# Fitting an antibody to a bacterial MmcQ/YjbR family protein

A surface that mixes nonpolar side chains with acids and bases poses a double problem: a binder must cover the oily patches without stranding charges away from water. This site, on the strands and loops of a bacterial MmcQ/YjbR family DNA-binding protein, presented such a mixture to an antibody Fv.

Target sequence: MPRKKPIDRVRQICLALPEAVEKEAWGEPTFRVHDKIFAQYEDNHDNSRVTGLWCKAPDGAQAFLVAGDPARYYVPKYVGHKGWIGIRMDVDVDWPMVAELVRDSYRIIAPRRLAELIE

Starting antibody: VH: EVQLVQSGAEVKKPGASVKVSCKASGYTFTGYHMHWVRQAPGQGLEWIGGIKTNKGKTVYRRKFQGRVTMTADTSTSTVYMELSSLRSEDTAVYYCARSGWWEAFDVWGQGTLVTVSS VL: DVQVTQSPSSLSASVGDRVTITCRSSQSVVNGFYDQTLSWYLHKPGKAPQLLIYEKSRRASGVPDRFSGSGSGTDFTLTISSLQPEDFATYYCMQAYDTIITFGQGTKVEIK

Structure prediction before any mutation:
Amino acid sequence: MPRKKPIDRVRQICLALPEAVEKEAWGEPTFRVHDKIFAQYEDNHDNSRVTGLWCKAPDGAQAFLVAGDPARYYVPKYVGHKGWIGIRMDVDVDWPMVAELVRDSYRIIAPRRLAELIE
Amino acid sequence: EVQLVQSGAEVKKPGASVKVSCKASGYTFTGYHMHWVRQAPGQGLEWIGGIKTNKGKTVYRRKFQGRVTMTADTSTSTVYMELSSLRSEDTAVYYCARSGWWEAFDVWGQGTLVTVSS
Amino acid sequence: DVQVTQSPSSLSASVGDRVTITCRSSQSVVNGFYDQTLSWYLHKPGKAPQLLIYEKSRRASGVPDRFSGSGSGTDFTLTISSLQPEDFATYYCMQAYDTIITFGQGTKVEIK
Repeated sequence: MPRKKPIDRVRQICLALPEAVEKEAWGEPTFRVHDKIFAQYEDNHDNSRVTGLWCKAPDGAQAFLVAGDPARYYVPKYVGHKGWIGIRMDVDVDWPMVAELVRDSYRIIAPRRLAELIE
Repeated sequence: EVQLVQSGAEVKKPGASVKVSCKASGYTFTGYHMHWVRQAPGQGLEWIGGIKTNKGKTVYRRKFQGRVTMTADTSTSTVYMELSSLRSEDTAVYYCARSGWWEAFDVWGQGTLVTVSS
Repeated sequence: DVQVTQSPSSLSASVGDRVTITCRSSQSVVNGFYDQTLSWYLHKPGKAPQLLIYEKSRRASGVPDRFSGSGSGTDFTLTISSLQPEDFATYYCMQAYDTIITFGQGTKVEIK
């Protein structure tokens, strides 16, 4: 029987957020609120050789998570220097943590009115 | 040395098609996007579209949608741009350019003159 | 699509002058992490364009430090602090919005 793909769980988490929409960029799913990306799915993006999800991390969370669990977390190309974190989707995934990180990213990116709707 | 080498100049009649090649060397081809930019006589630079070389995903400026096709051959590290239904206003120098980090075009081909005339 | 307008369309200047070229987009490009995708190019007749500045203010490899970029929101500036004879060229800004790329119309810099 076919197993659920990581992107299907990511869509479930991201699209449950207020006014979140999915928009494709270069063939890869992005999740946005008022056209601002709060999560981007990558599948070997520009020869990265990983499948992962990029989220904006709270201050210090990128360094903490990558140091504590480098098998699951990484610094993504292009946006890592801006405080985004990569979450591996091609290993065993901690879905409760993914949901929390996505909510954190949404709270940072979304307009205040929308960010206040989630807790 | 990182290089993009394009095919030679072309002369075409209105209504024909042209296919320009861009061969990359000196870097990991599938790690970068490739773009096409043209400059008609007396005009500025105009972006046509781009291709994600590892998967073949394309994005075209709406003006060219339906007339342009871009392809990538990873076995030869070559990108192709085909423009159909040519008109005199398509006369231009066509450049390929590699998209570096932040969507900047850090390496350019030498350009290919395409002339469309009766 | 986002419109990008350069000013001035052309200018004449002497060696040693400070030259400023502006680029204005019709709207702020904001998508969470691509909002800094403004770059500047130098283009001479018969040659391929050359990247000068990327991510609005970062100098490309091998570009002299007399070239600098700045700006935010919708307004961006390329500055040549001391114009040299080899700086005769047309300059273009380029902005990306999602996957769509837009060039400014160009600024021709002529040396007196």

Structures and outcomes alike were computed, with nothing measured in a laboratory. Numbering runs sequentially along each chain and follows no antibody scheme.

## Light-chain Asn31Phe and Phe33Trp

The predicted call on light-chain Asn31Phe with Phe33Trp was reduced binding. In CDR-L1, Phe33 had nestled against target Ile37, Gln40, Trp54, Val79 and Trp84, its backbone hydrogen-bonded to target Lys82. Tryptophan retained only Val79 and Trp84, suggesting that the larger ring fitted poorly. Phe31 added contact with target Arg32, but its effect could not be separated.

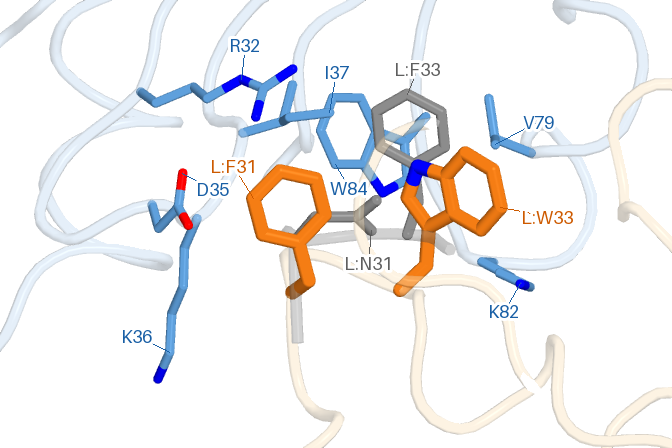
Light-chain Asn31Phe and Phe33Trp, old side chains gray and new orange, with target Arg32, Ile37, Val79 and Trp84 in blue. Dashes in these pictures mark polar contacts in a single prediction; some don't hold up in repeat predictions, and the text doesn't count them.

## Heavy-chain Lys57Glu and light-chain Glu55Thr

These edits greatly weakened predicted binding. Lys57 in CDR-H2 had paired with target Glu24 and rested on target Trp26 and Gly27, whereas Glu55 in CDR-L2 only grazed target Lys82. An acid facing Glu24 would plausibly be repelled, but this candidate could not be placed reliably enough to tell.

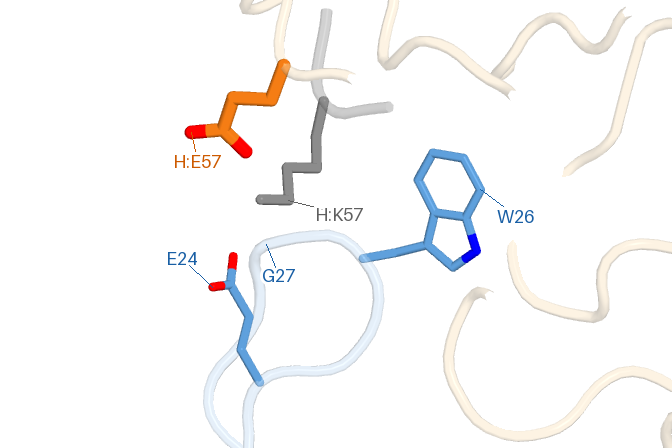
Heavy-chain Lys57Glu with target Glu24, Trp26 and Gly27.

## Light-chain Tyr34Asn and Tyr97Phe

In prediction, this candidate looked neither better nor worse than the start, still the best design so far. Removing the Tyr97 hydroxyl in CDR-L3 cost a hydrogen bond to target Asp35, while position 34 remained peripheral. A new backbone hydrogen bond between light-chain Gly32 and target Ile37 may have compensated.

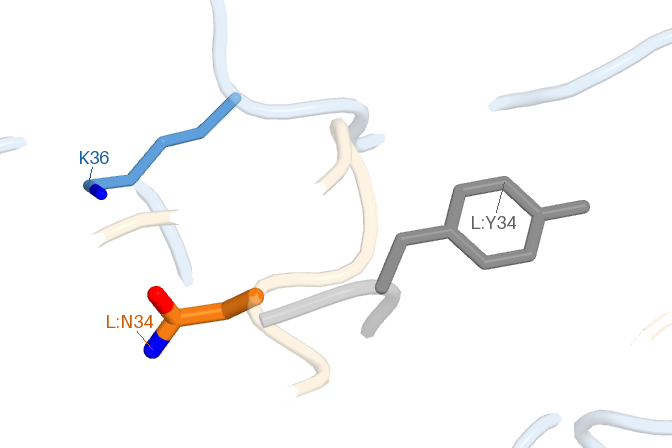
Light-chain Tyr34Asn near target Lys36, with the old binder overlaid on the new pose.

## Heavy-chain Ile51Val

According to the model, Ile51Val left binding essentially unaffected, and it was not kept. Either side chain merely brushed target Trp26, so this CDR-H2 position apparently had little to lose with one methyl group.

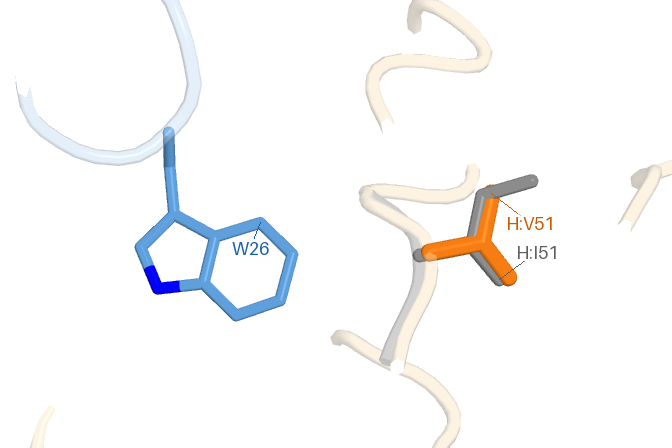
Heavy-chain Ile51Val beside target Trp26.

## Heavy-chain Trp101Phe and light-chain Ile101Arg

Computed affinity improved over the start, and both edits were carried forward. In CDR-H3, tryptophan had lain against target Tyr78 and His81; the smaller phenylalanine reached target Ala25, Trp26, Gln40, His45 and Tyr78. Its heavy-chain neighbours Trp102 and Glu103 also gained contacts, suggesting a better-seated loop. Light-chain position 101 made no lasting contact before or after, although an indirect contribution remained possible.

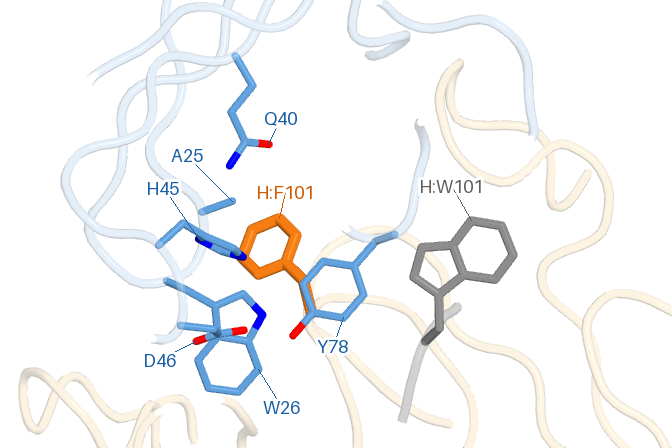
Heavy-chain Trp101Phe among target Trp26, Gln40, His45 and Tyr78, with the old binder overlaid on the new pose.

## Heavy-chain Lys52His and light-chain Thr99Leu

After these edits, the antibody was predicted to hold more loosely than the best design so far. Histidine in CDR-H2 preserved lysine's contacts with target Trp26 and His45 but lost the salt bridge to target Glu28. Leucine in CDR-L3 touched target Ala25 and Trp26, as threonine had. Polar contacts also disappeared elsewhere, leaving no single cause evident.

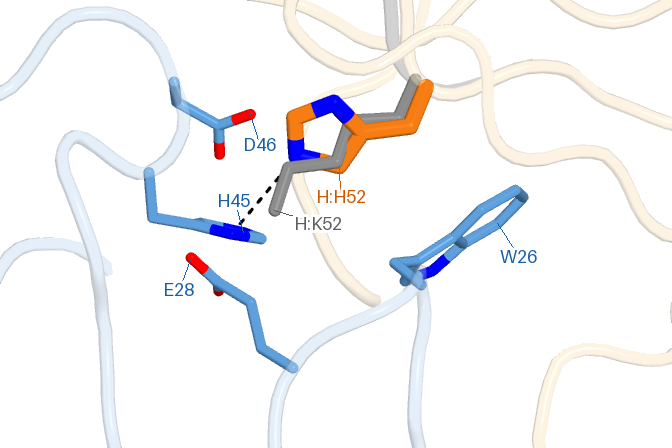
Heavy-chain Lys52His with target Trp26, Glu28 and His45.

## Heavy-chain Tyr32Glu and Lys52Asn

The prediction here was enhanced binding, and both edits were kept. Tyr32 in CDR-H1 had scarcely reached the target, whereas glutamate formed a salt bridge with target Lys77 and a hydrogen bond with target Tyr78. Asn52 gave up target Glu28 and His45 for a hydrogen bond to the backbone of target Trp26. The Glu28 bridge was thus dispensable in this setting.

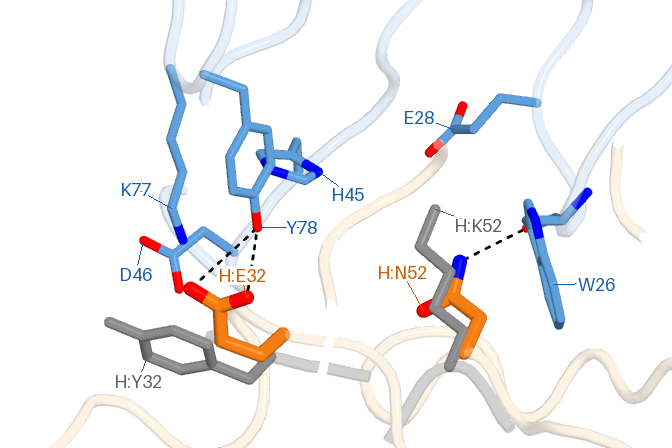
Heavy-chain Tyr32Glu and Lys52Asn with target Trp26, Glu28, Lys77 and Tyr78.

## Light-chain Arg58Gln

Arg58Gln left predicted binding about unchanged and was set aside. The CDR-L2 arginine had only skimmed target His81, and glutamine found no regular partner, as might be expected at the rim of an interface.

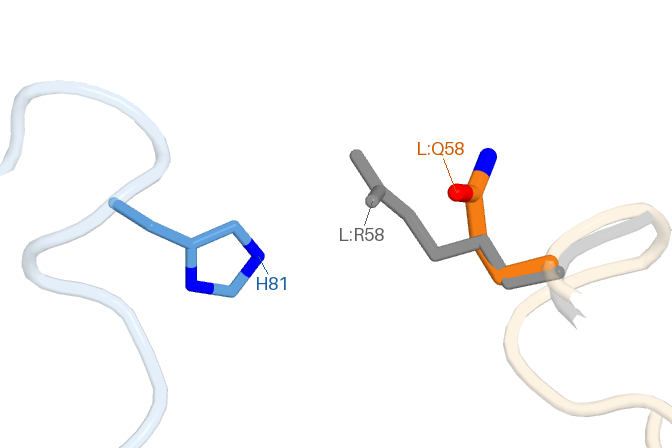
Light-chain Arg58Gln near target His81.

## Light-chain Tyr34Gly

The modelled Tyr34Gly candidate looked like a better binder and became the best design so far. Tyr34 had by now settled against target Val79 and Lys82; glycine hardly reached Lys82. The antibody shifted, bringing heavy-chain Lys55 to target Gly27 and heavy-chain Phe101 to target Tyr78 at the expense of several hydrogen bonds. Less bulk or greater backbone freedom may have permitted a better overall fit.

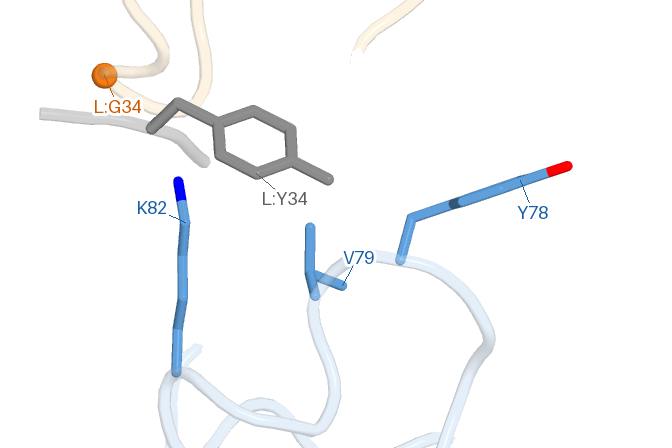
Light-chain Tyr34Gly with target Tyr78, Val79 and Lys82.

## Heavy-chain Glu32Val

According to the model, Glu32Val decreased binding. Valine could neither pair with target Lys77 nor accept a side-chain hydrogen bond from target Tyr78, and it made no persistent contact. This lone edit supported a contribution from the carboxylate, which was retained.

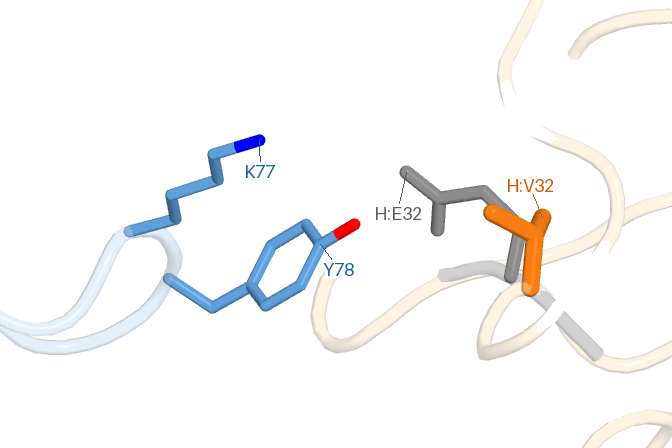
Heavy-chain Glu32Val with target Lys77 and Tyr78.

## Light-chain Phe33Met and Gly34Tyr

Computed affinity declined sharply relative to the best design so far. Methionine packed against the same target residues as phenylalanine but lacked its flat ring and lost the backbone hydrogen bond to target Lys82. Tyr34 returned to target Val79 and Lys82, undoing a favorable edit, so both changes may have contributed.

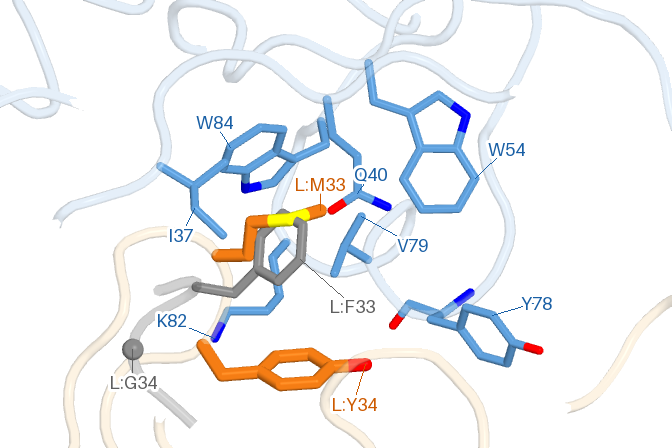
Light-chain Phe33Met and Gly34Tyr with target Ile37, Trp54, Val79, Lys82 and Trp84.

## Heavy-chain Gly100Asn and light-chain Gly32Asp

With these edits, the antibody was expected to hold far more loosely. Asp32 gained a salt bridge to target Arg32 but lost glycine's backbone pairing with target Ile37, and light-chain Tyr97 released target Asp35. Heavy-chain position 100 went from grazing target Tyr78 to no consistent contact. Replacing either glycine could have strained its loop.

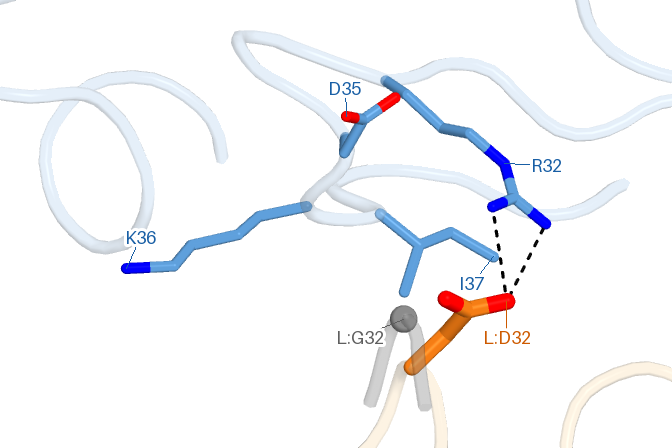
Light-chain Gly32Asp with target Arg32, Asp35 and Ile37.

## Heavy-chain Phe101Gly

The predicted call on Phe101Gly was no appreciable change, and phenylalanine stayed. Packing against target Tyr78 largely vanished, while the heavy-chain Gly31 backbone gained a hydrogen bond to that residue. The ring apparently mattered little in this pose, or its loss was offset.

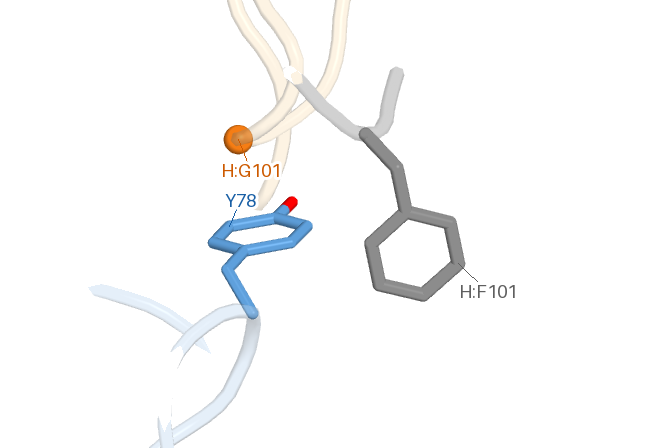
Heavy-chain Phe101Gly near target Tyr78, with the old binder overlaid on the new pose.

## Heavy-chain Phe101Leu and light-chain Phe33Ala

This pair severely weakened modelled binding. Leucine maintained contact with target Tyr78. Alanine kept the backbone bond to target Lys82 but surrendered all packing against target Ile37, Gln40, Trp54, Val79 and Trp84. Since heavy-chain position 101 had tolerated glycine, the uncovered, largely nonpolar patch was the likelier cause.

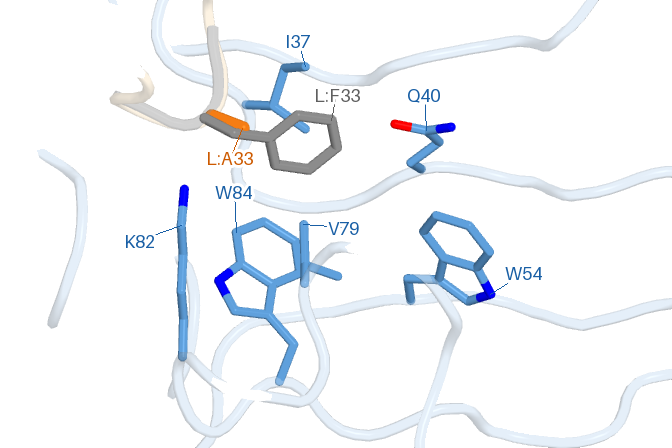
Light-chain Phe33Ala with target Ile37, Gln40, Trp54, Val79 and Trp84.

## Light-chain Gly32Asn and Tyr97Glu

In prediction, this candidate looked much worse than the best design so far. Asn32 preserved the backbone pairing with target Ile37, but adjacent Phe33 lost its bond to target Lys82. Glu97 forfeited tyrosine's hydrogen bond to target Asp35, whose like charge may have repelled it.

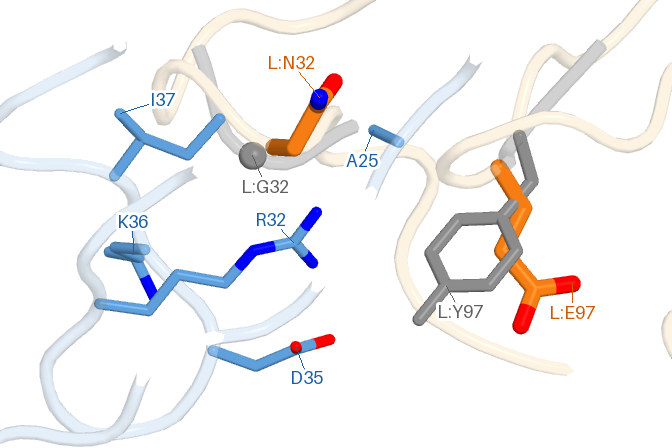
Light-chain Gly32Asn and Tyr97Glu with target Arg32, Asp35 and Ile37.

## Light-chain Gly32Asn and Phe33Ile

According to the model, these edits decreased binding greatly. Asn32 added hydrogen bonds to target Asp35, but light-chain Tyr97 lost that partner and light-chain Asp98 lost its salt bridge to target Lys23. Branched Ile33 missed target Gln40, Trp54 and Lys82. The new bonds apparently could not repay these losses.

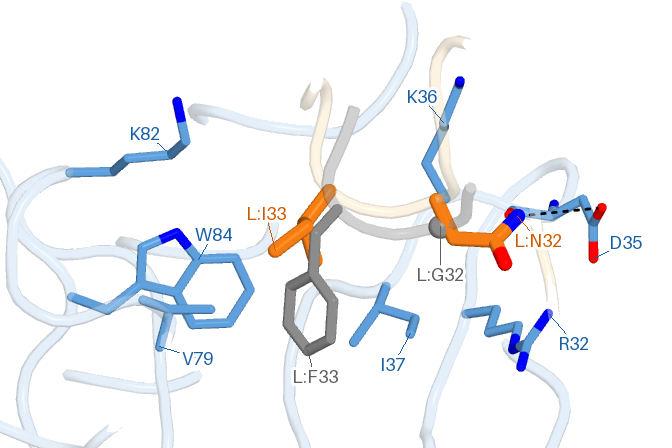
Light-chain Gly32Asn and Phe33Ile with target Asp35, Ile37, Val79 and Trp84.

## Light-chain Gly32Asp

With Gly32Asp alone, computed affinity fell far below that of the best design so far. Aspartate kept the backbone pairing with target Ile37 and added a salt bridge to target Arg32. Yet light-chain Phe33, Tyr97 and Asp98 lost their respective bonds to target Lys82, Asp35 and Lys23. A side chain here seemed to unsettle its surroundings, consistent with the asparagine candidates.

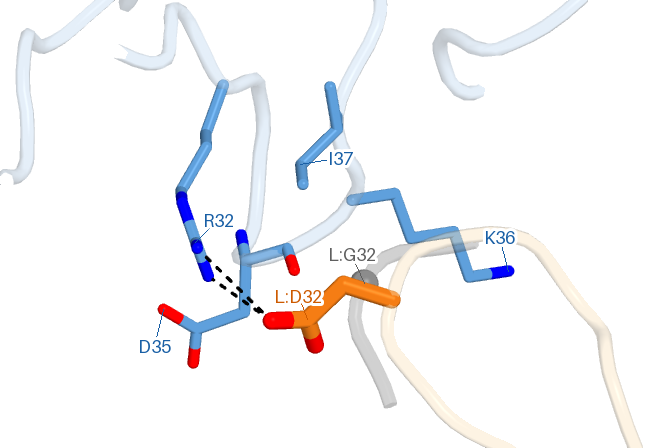
Light-chain Gly32Asp with target Arg32, Asp35, Lys36 and Ile37.

## What the target favored

The best design overall was the light-chain Tyr34Gly candidate, which also carried light-chain Ile101Arg and heavy-chain Tyr32Glu, Lys52Asn and Trp101Phe. Its interface was confidently modelled, and its predicted binding far exceeded that of the start.

Final antibody: VH: EVQLVQSGAEVKKPGASVKVSCKASGYTFTGEHMHWVRQAPGQGLEWIGGINTNKGKTVYRRKFQGRVTMTADTSTSTVYMELSSLRSEDTAVYYCARSGFWEAFDVWGQGTLVTVSS VL: DVQVTQSPSSLSASVGDRVTITCRSSQSVVNGFGDQTLSWYLHKPGKAPQLLIYEKSRRASGVPDRFSGSGSGTDFTLTISSLQPEDFATYYCMQAYDTIRTFGQGTKVEIK

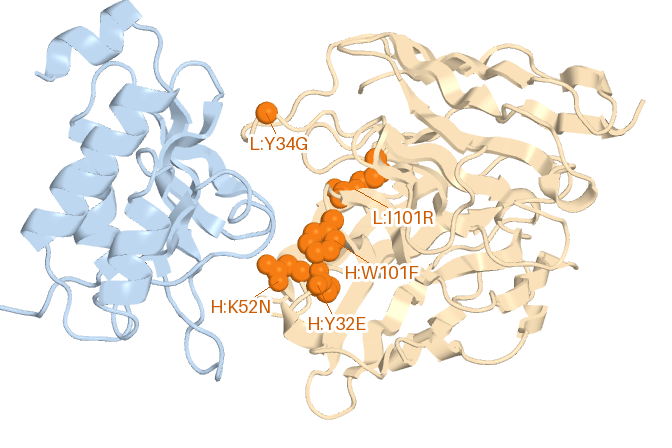
The final complex, with the target pale blue, the antibody pale orange and side chains differing from the start as orange spheres.

In the light chain, the predictions favored Phe33 on the target patch around Ile37, Trp54, Val79 and Trp84, flanked by glycines at 32 and 34. Every candidate replacing that phenylalanine fared worse, although each carried a second edit. In the heavy chain, they favored an acid at 32 facing target Lys77 and Tyr78. Heavy-chain His33, His35, Asn52, Lys57 and Val59 surrounded target Trp26, with Lys57 also answering the charge of target Glu24.

The predictions argued against aspartate or asparagine at light-chain 32, tyrosine at light-chain 34 and, less certainly, an acid at heavy-chain 57. An added salt bridge or hydrogen bond was no assurance of improvement when neighbouring contacts gave way.